# Designing a minibinder against an HNH endonuclease

The target is an HNH endonuclease from Tissierellales, possibly a single domain of it.

Target sequence: MDGLTSKERHQIVEERSQGLCENCGSNFMVQHHHIIGGNGKRRQCETIYSLIALCWDCHHGDYGVEGNKDRTLDLKLKQDLQRKYEELGLKGKELQYWLGGRFYL

Starting binder sequence: DEVREALRALLKALQEFESGKNRDFEEVKRAYERFEAALERSSPATRELYAIVLKLAKRMVERAKNQ

Computed backbone of the complex, before any changes:
């Protein structure tokens, strides 16, 4: 979609995030997370929009995207990604592909 | 294509500048100008896809200029 390498996408996302969590603004142990997961799908569906900088809590905490208690943030990020892709003009099978094979809205 | 190649060159120039490997700001400036010009020649859809990237690239270049 954006035609970039993974290294280039991470560089853009690092500039976009300024070293802060894009969900809550924390600077604690911020890493880039792939919104669309699954075997092979992280790299296959990677774009500058499907990467997000998240602090430790929003990433791994109990209520984070990989947390054990509540998957609400994970679903929200996938829905936000779908809205962004629709704003960029993606639809149908192309939209489904870049969302990792399903729709979230 | 022209936009992706220009962006790739710009990101490489910026990385080498910021790391200290190549402190040639004129190379960064020329790469940015090439990227901006390529976007201006591209379709409205391509300009929208890269709009945030152009904004971020401009900020990165201005930061490099002031070093």

All structures and binding effects described here are computed predictions, not measurements.

## 1. Position 48

The first design changes E to L at position 48 in the binder's third helix, where glutamate only grazes the target's L88. Would you expect this to improve or spoil binding?

It is predicted to improve it. Leucine rests against the target's L88, and the closer fit between two nonpolar side chains may explain the gain. This becomes the best design so far.

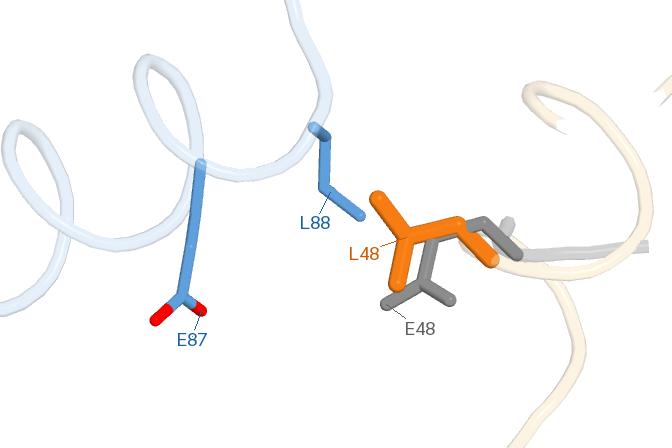
E to L at position 48 beside the target's E87 and L88, with the old side chain gray, the new one orange and target residues blue. In every panel, a dashed line is a polar contact in that particular model; the description keeps to bonds found in a majority of the models.

## 2. Position 63

Further along that helix, the binder's R63 forms a salt bridge with the target's E15. True or false: compared with the best design so far, R to K at position 63 changes predicted binding very little.

False; predicted binding deteriorates. Lysine keeps both the positive charge and the salt bridge, so the contacts do not explain the loss. Arginine stays.

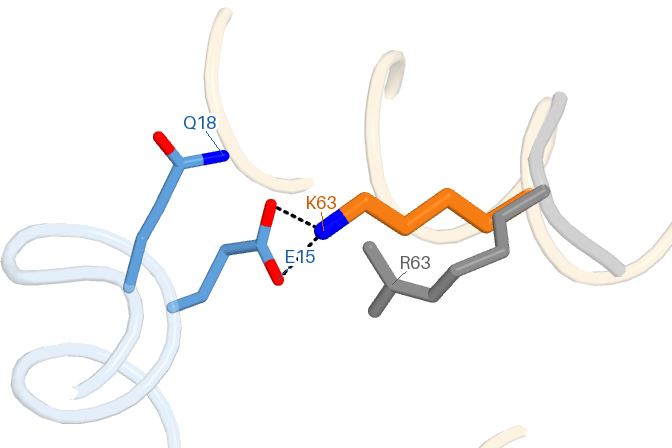
R to K at position 63, with the target's E15 and Q18.

## 3. Position 11

In the binder's first helix, L11 lies against the target's E8, Q11 and I12, with a backbone hydrogen bond to Q11. Is a design with L to Y at position 11 predicted to bind more strongly?

No, it is predicted to bind far more weakly, and no reliable bound arrangement emerges. The site probably fits leucine's shape closely and cannot accommodate a rigid aromatic ring. Leucine stays.

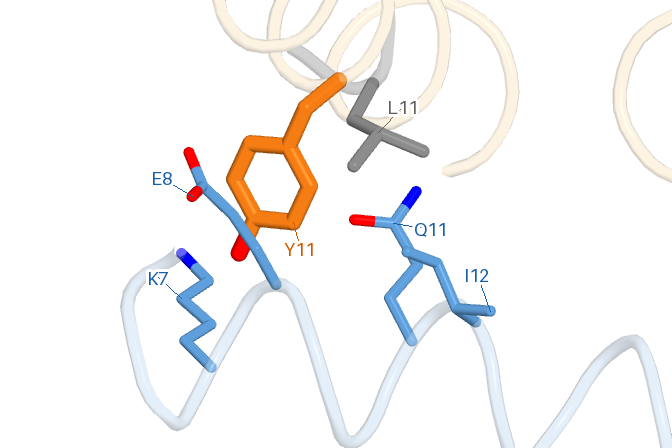
L to Y at position 11, laid onto the earlier design's pose, with the target's K7, E8, Q11 and I12.

## 4. Positions 15 and 56

This design combines Q to R at position 15 with L to V at position 56. The binder's Q15, in the first helix, brushes the target's K7 and Q11, while its L56, in the third, meets the target's E15 and R16. Does the pair tend to help or hurt binding?

It is predicted to help. The new arginine lies along the target's K7 and Q11 and hydrogen-bonds to Q11, despite sharing K7's positive charge. Valine keeps leucine's partners and adds the target's I12. The binder's I52 also reaches the target's R16, and its M60 the target's Q11.

The helices may be seating more closely, though neither substitution can be credited alone. Both join the best design so far.

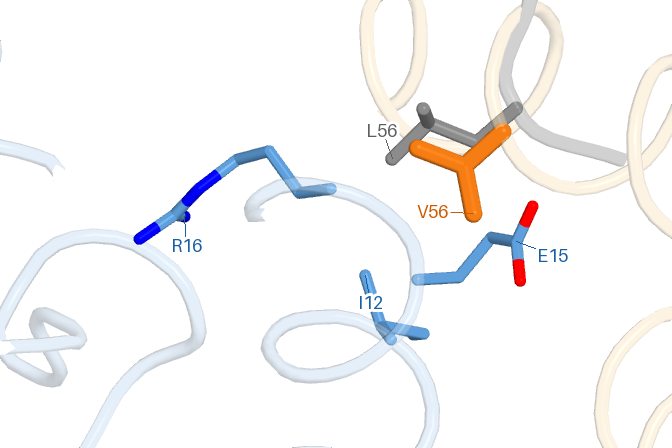
L to V at position 56, with the target's I12, E15 and R16.

## 5. Position 63

In the updated binder, R63 still pairs with the target's E15. True or false: R to K at position 63 now makes little difference to predicted binding.

True. Lysine holds the salt bridge and nestles against E15, while the binder's M60 loses touch with the target's Q11. The cost of this substitution seems to depend on the surrounding design. With nothing gained, arginine is kept.

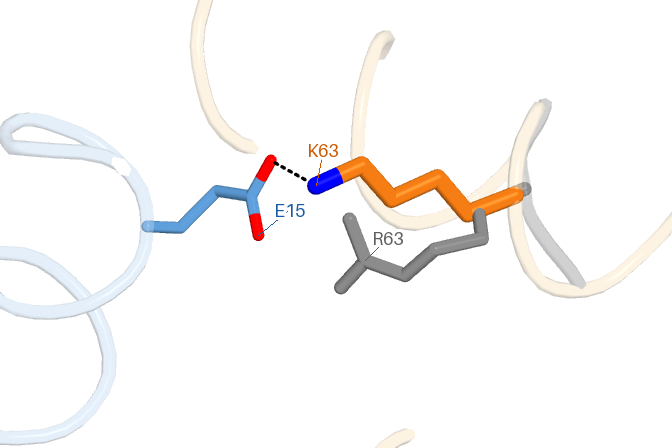
R to K at position 63, with the target's E15.

## 6. Positions 48 and 63

Here L to K at position 48 accompanies R to H at position 63. The leucine sits against the target's L88, and the arginine bridges to the target's E15. Is this design predicted to bind more strongly?

No, the modelled binding is weaker. Lysine still touches L88 and adds a hydrogen bond to the backbone of the target's E87. Histidine, usually uncharged, offers E15 a hydrogen bond in place of the salt bridge, and the binder's I52 leaves the target's R16. The lost charge pairing may matter, but either substitution could be responsible. Neither is kept.

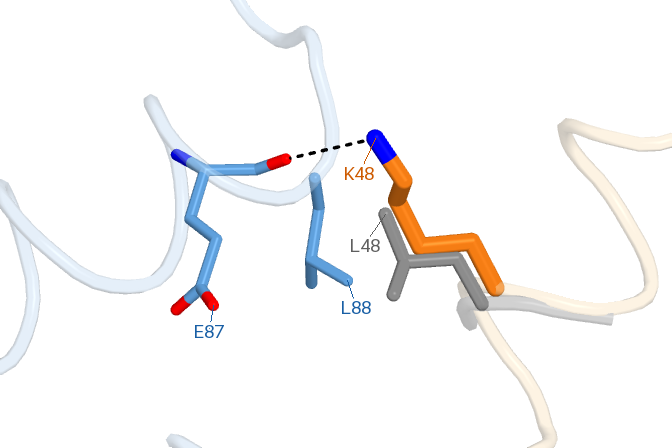
L to K at position 48, with the target's E87 and L88.

## 7. Positions 50 and 56

The binder's Y50, in the third helix, hydrogen-bonds to the backbone of the target's D2, and its V56 fits against the target's I12, E15 and R16. Would Y to K at position 50, together with V to E at position 56, improve or spoil binding?

The prediction is that they spoil it badly, leaving no dependable model of the complex. Glutamate would put a negative charge beside the target's nonpolar I12 and acidic E15, while lysine gives up tyrosine's ring and hydroxyl. Either could be the cause, and both are dropped.

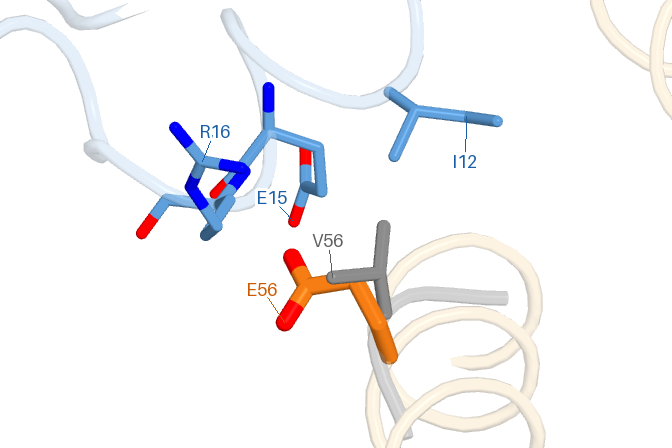
V to E at position 56, laid onto the earlier design's pose, with the target's I12, E15 and R16.

## 8. Position 48

The binder's L48 leans on the target's L88. True or false: L to Y at position 48 leaves predicted binding much as it is.

False; predicted binding deteriorates sharply. Tyrosine touches the target's E87 and L88 and hydrogen-bonds to E87, so the contacts alone do not account for the drop. Its bulk may disturb how the helix sits. Leucine remains.

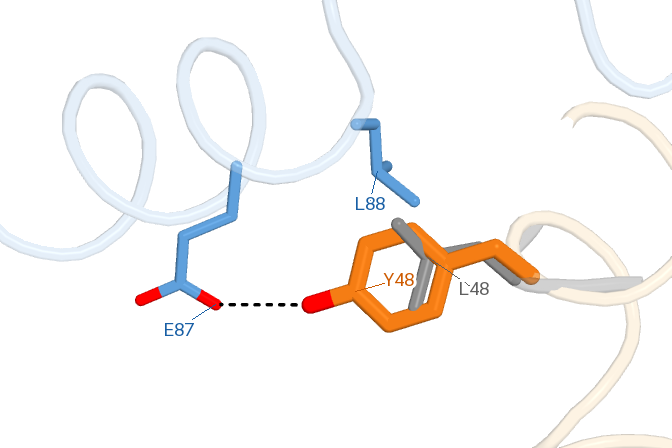
L to Y at position 48, with the target's E87 and L88.

## 9. Position 60

In the third helix, the binder's M60 lies across the target's Q11 and E15. Is M to K at position 60 predicted to strengthen binding?

No, predicted binding is far weaker, and the binder cannot be placed with confidence. Lysine might seem a natural partner for E15, but this spot probably depends on methionine's flexible, uncharged chain. Methionine stays.

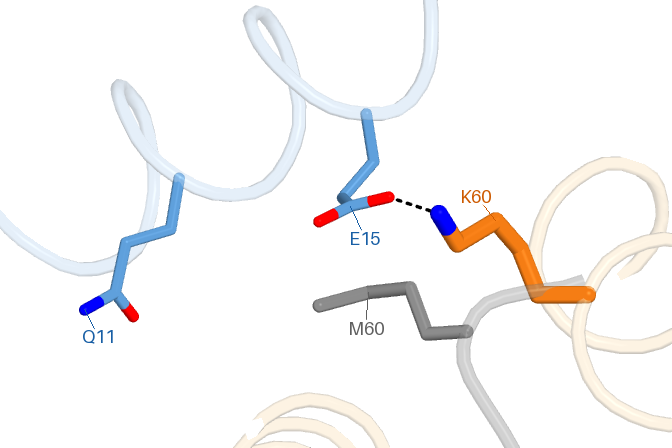
M to K at position 60, with the target's Q11 and E15.

## 10. Positions 50 and 64

This design pairs Y to W at position 50 with A to L at position 64. The tyrosine hydrogen-bonds to the backbone of the target's D2, while the alanine, late in the third helix, has no lasting contact with the target. Should binding get better or worse?

It is predicted to get much worse. Tryptophan presses against the target's D2 and L4 but loses the hydrogen bond, and the binder's I52 parts from the target's R16. Leucine makes no consistent contact either. Tryptophan is the likelier cause, although leucine could act through the binder's own fold. Both are discarded.

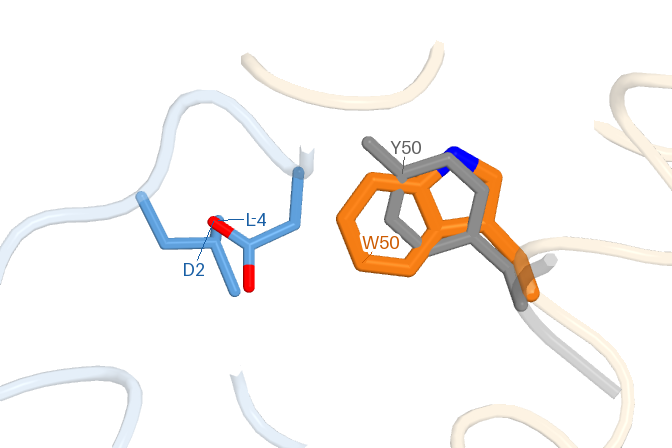
Y to W at position 50, with the target's D2 and L4.

## 11. Position 53

Midway along the third helix, the binder's V53 sits against the target's I12. True or false: V to A at position 53 has little effect on predicted binding.

False; predicted binding improves. Alanine hardly reaches I12, but the binder's R8 now meets the target's L4, and its L49 the target's M1. R8 also gives up a hydrogen bond to the backbone of the target's G3. A smaller side chain may let neighboring residues settle more comfortably, and alanine also favors a helix more than valine does. This becomes the best design so far.

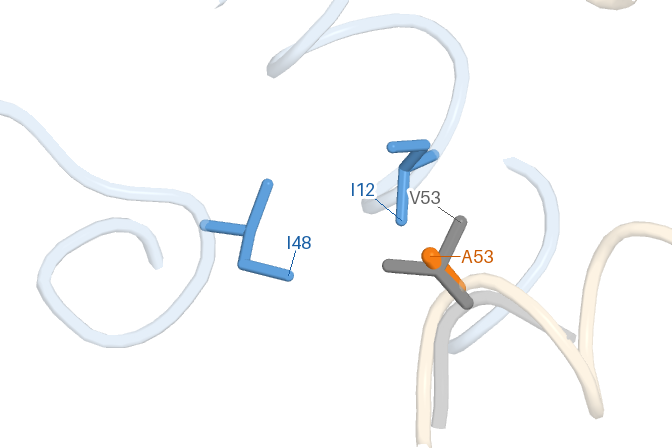
V to A at position 53, with the target's I12 and I48.

## 12. Position 48

The binder's L48 still rests on the target's L88. Is a design with L to V at position 48 expected to bind more strongly?

No, it is expected to bind much more weakly. Valine only skims the target's Y49 and L88. Its shorter reach and poorer fit in a helix may both contribute, so being nonpolar seems insufficient here. Leucine is retained.

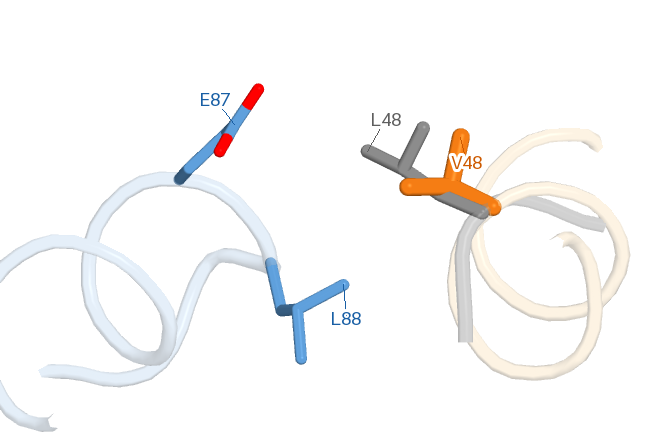
L to V at position 48, with the target's E87 and L88.

## 13. Positions 50 and 56

Now Y to W at position 50 comes with V to M at position 56. The tyrosine touches the target's D2 and hydrogen-bonds to its backbone, and the valine contacts the target's I12, E15 and R16. Does this combination help or harm binding?

It is predicted to harm it greatly. Methionine keeps valine's partners, while tryptophan again lies against the target's D2 and L4 without the hydrogen bond. Suspicion falls on tryptophan, which appears in both this design and design 10, but it is never tested alone. Neither substitution is carried forward.

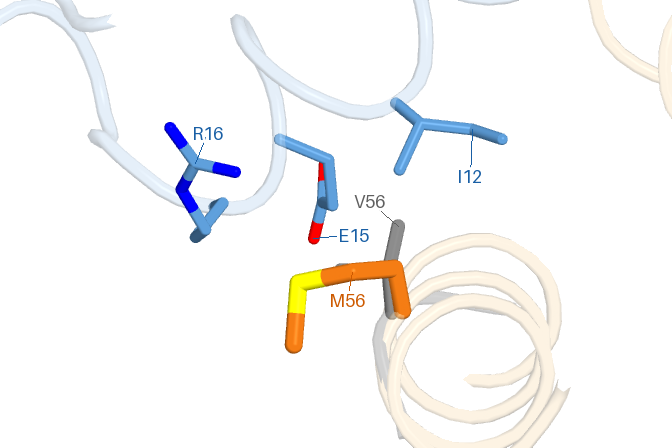
V to M at position 56, with the target's I12, E15 and R16.

## 14. Position 11

The binder's L11 remains tucked against the target's E8, Q11 and I12. True or false: L to I at position 11 barely alters predicted binding.

False; predicted binding falls steeply, with no trustworthy pose. Isoleucine matches leucine in size but branches closer to the backbone. Together with the tyrosine result, this suggests that the site is sensitive to exact shape. Leucine stays.

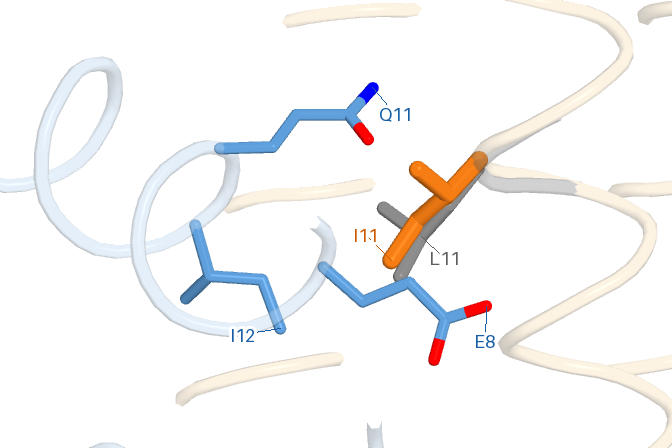
L to I at position 11, laid onto the earlier design's pose, with the target's E8, Q11 and I12.

## 15. Position 60

The binder's M60 spans the target's Q11 and E15. Is M to Y at position 60 predicted to give stronger binding?

No, computed binding is far weaker, and no convincing complex forms. Since both a charged chain and an aromatic ring fare poorly, the site probably suits something slender and nonpolar. Methionine is kept.

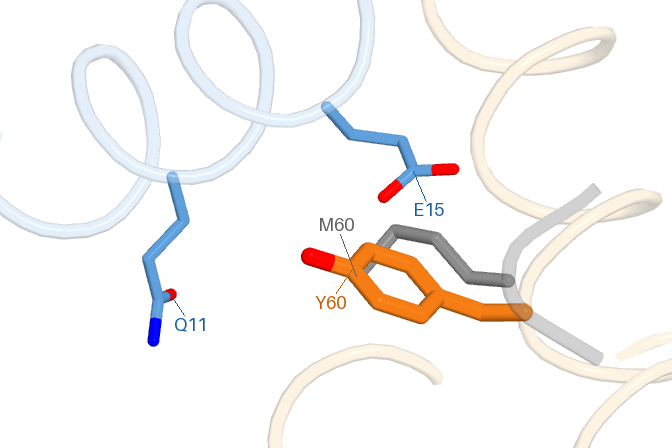
M to Y at position 60, with the target's Q11 and E15.

## 16. Positions 8 and 48

This design joins R to K at position 8 with L to D at position 48. The arginine, in the first helix, touches the target's L4 and E8 and forms a salt bridge with E8, while the leucine contacts the target's L88. Would you expect the pair to improve or spoil binding?

It is predicted to do neither. Lysine preserves arginine's contacts, and aspartate only brushes the target's Y49 and L88. Valine makes similarly faint contact at position 48 yet fares far worse, a difference the contacts do not explain. Lysine could be offsetting a loss, but the pair cannot be separated. Neither is adopted.

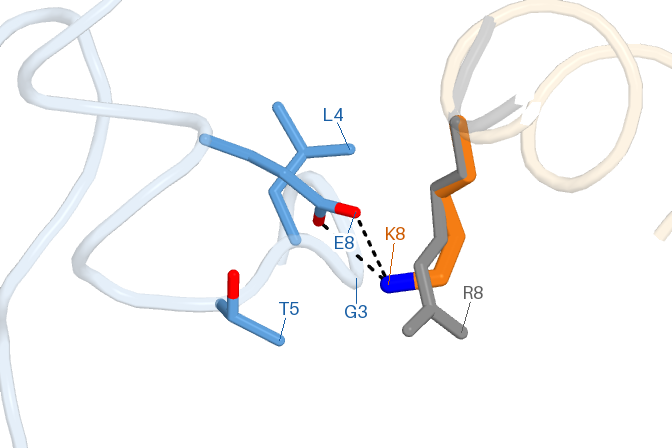
R to K at position 8, with the target's G3, L4, T5 and E8.

## What this target wants from a binder

Design 11 is the best overall, with a confidently modelled interface and far better predicted binding than the start. It carries Q to R at position 15, E to L at position 48, V to A at position 53 and L to V at position 56.

Final binder sequence: DEVREALRALLKALREFESGKNRDFEEVKRAYERFEAALERSSPATRLLYAIALKVAKRMVERAKNQ

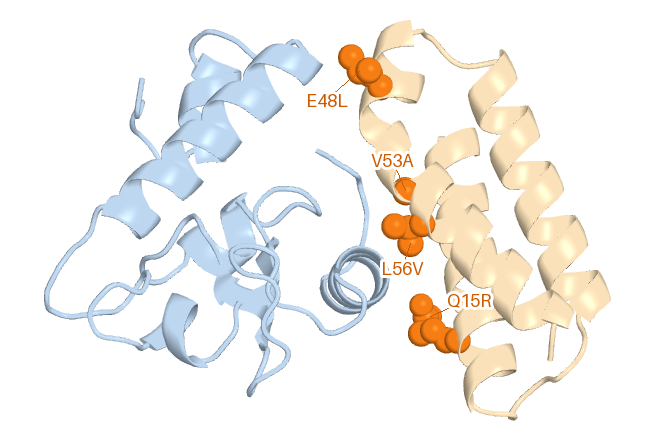
The final complex, with the target pale blue, the binder pale orange and side chains that differ from the start as orange spheres.

The predictions favor closely fitted nonpolar side chains against the target helix bearing E8, Q11, I12 and E15. In the binder, that means leucine at position 11, methionine at 60 and a small alanine at 53. Valine at 56 and arginine at 15 are favored as a pair.

Around this core, the modelled interface places the binder's positive R8 against the target's E8, and its R59 and R63 against the target's E15. Lysine can sometimes stand in at 8 or 63, without a predicted gain. Tyrosine is favored at 50, where it hydrogen-bonds to the backbone of the target's D2. Leucine is favored at 48, facing the target's L88, although aspartate is tolerated there alongside lysine at 8.

The predictions argue against tyrosine at 11, 48 or 60, isoleucine at 11, valine at 48 and lysine at 60. Replacing Y50, or putting glutamate or methionine at 56, also looks risky, though those substitutions are seen only in combinations. Overall, the predictions favor fit over added bulk or extra contacts.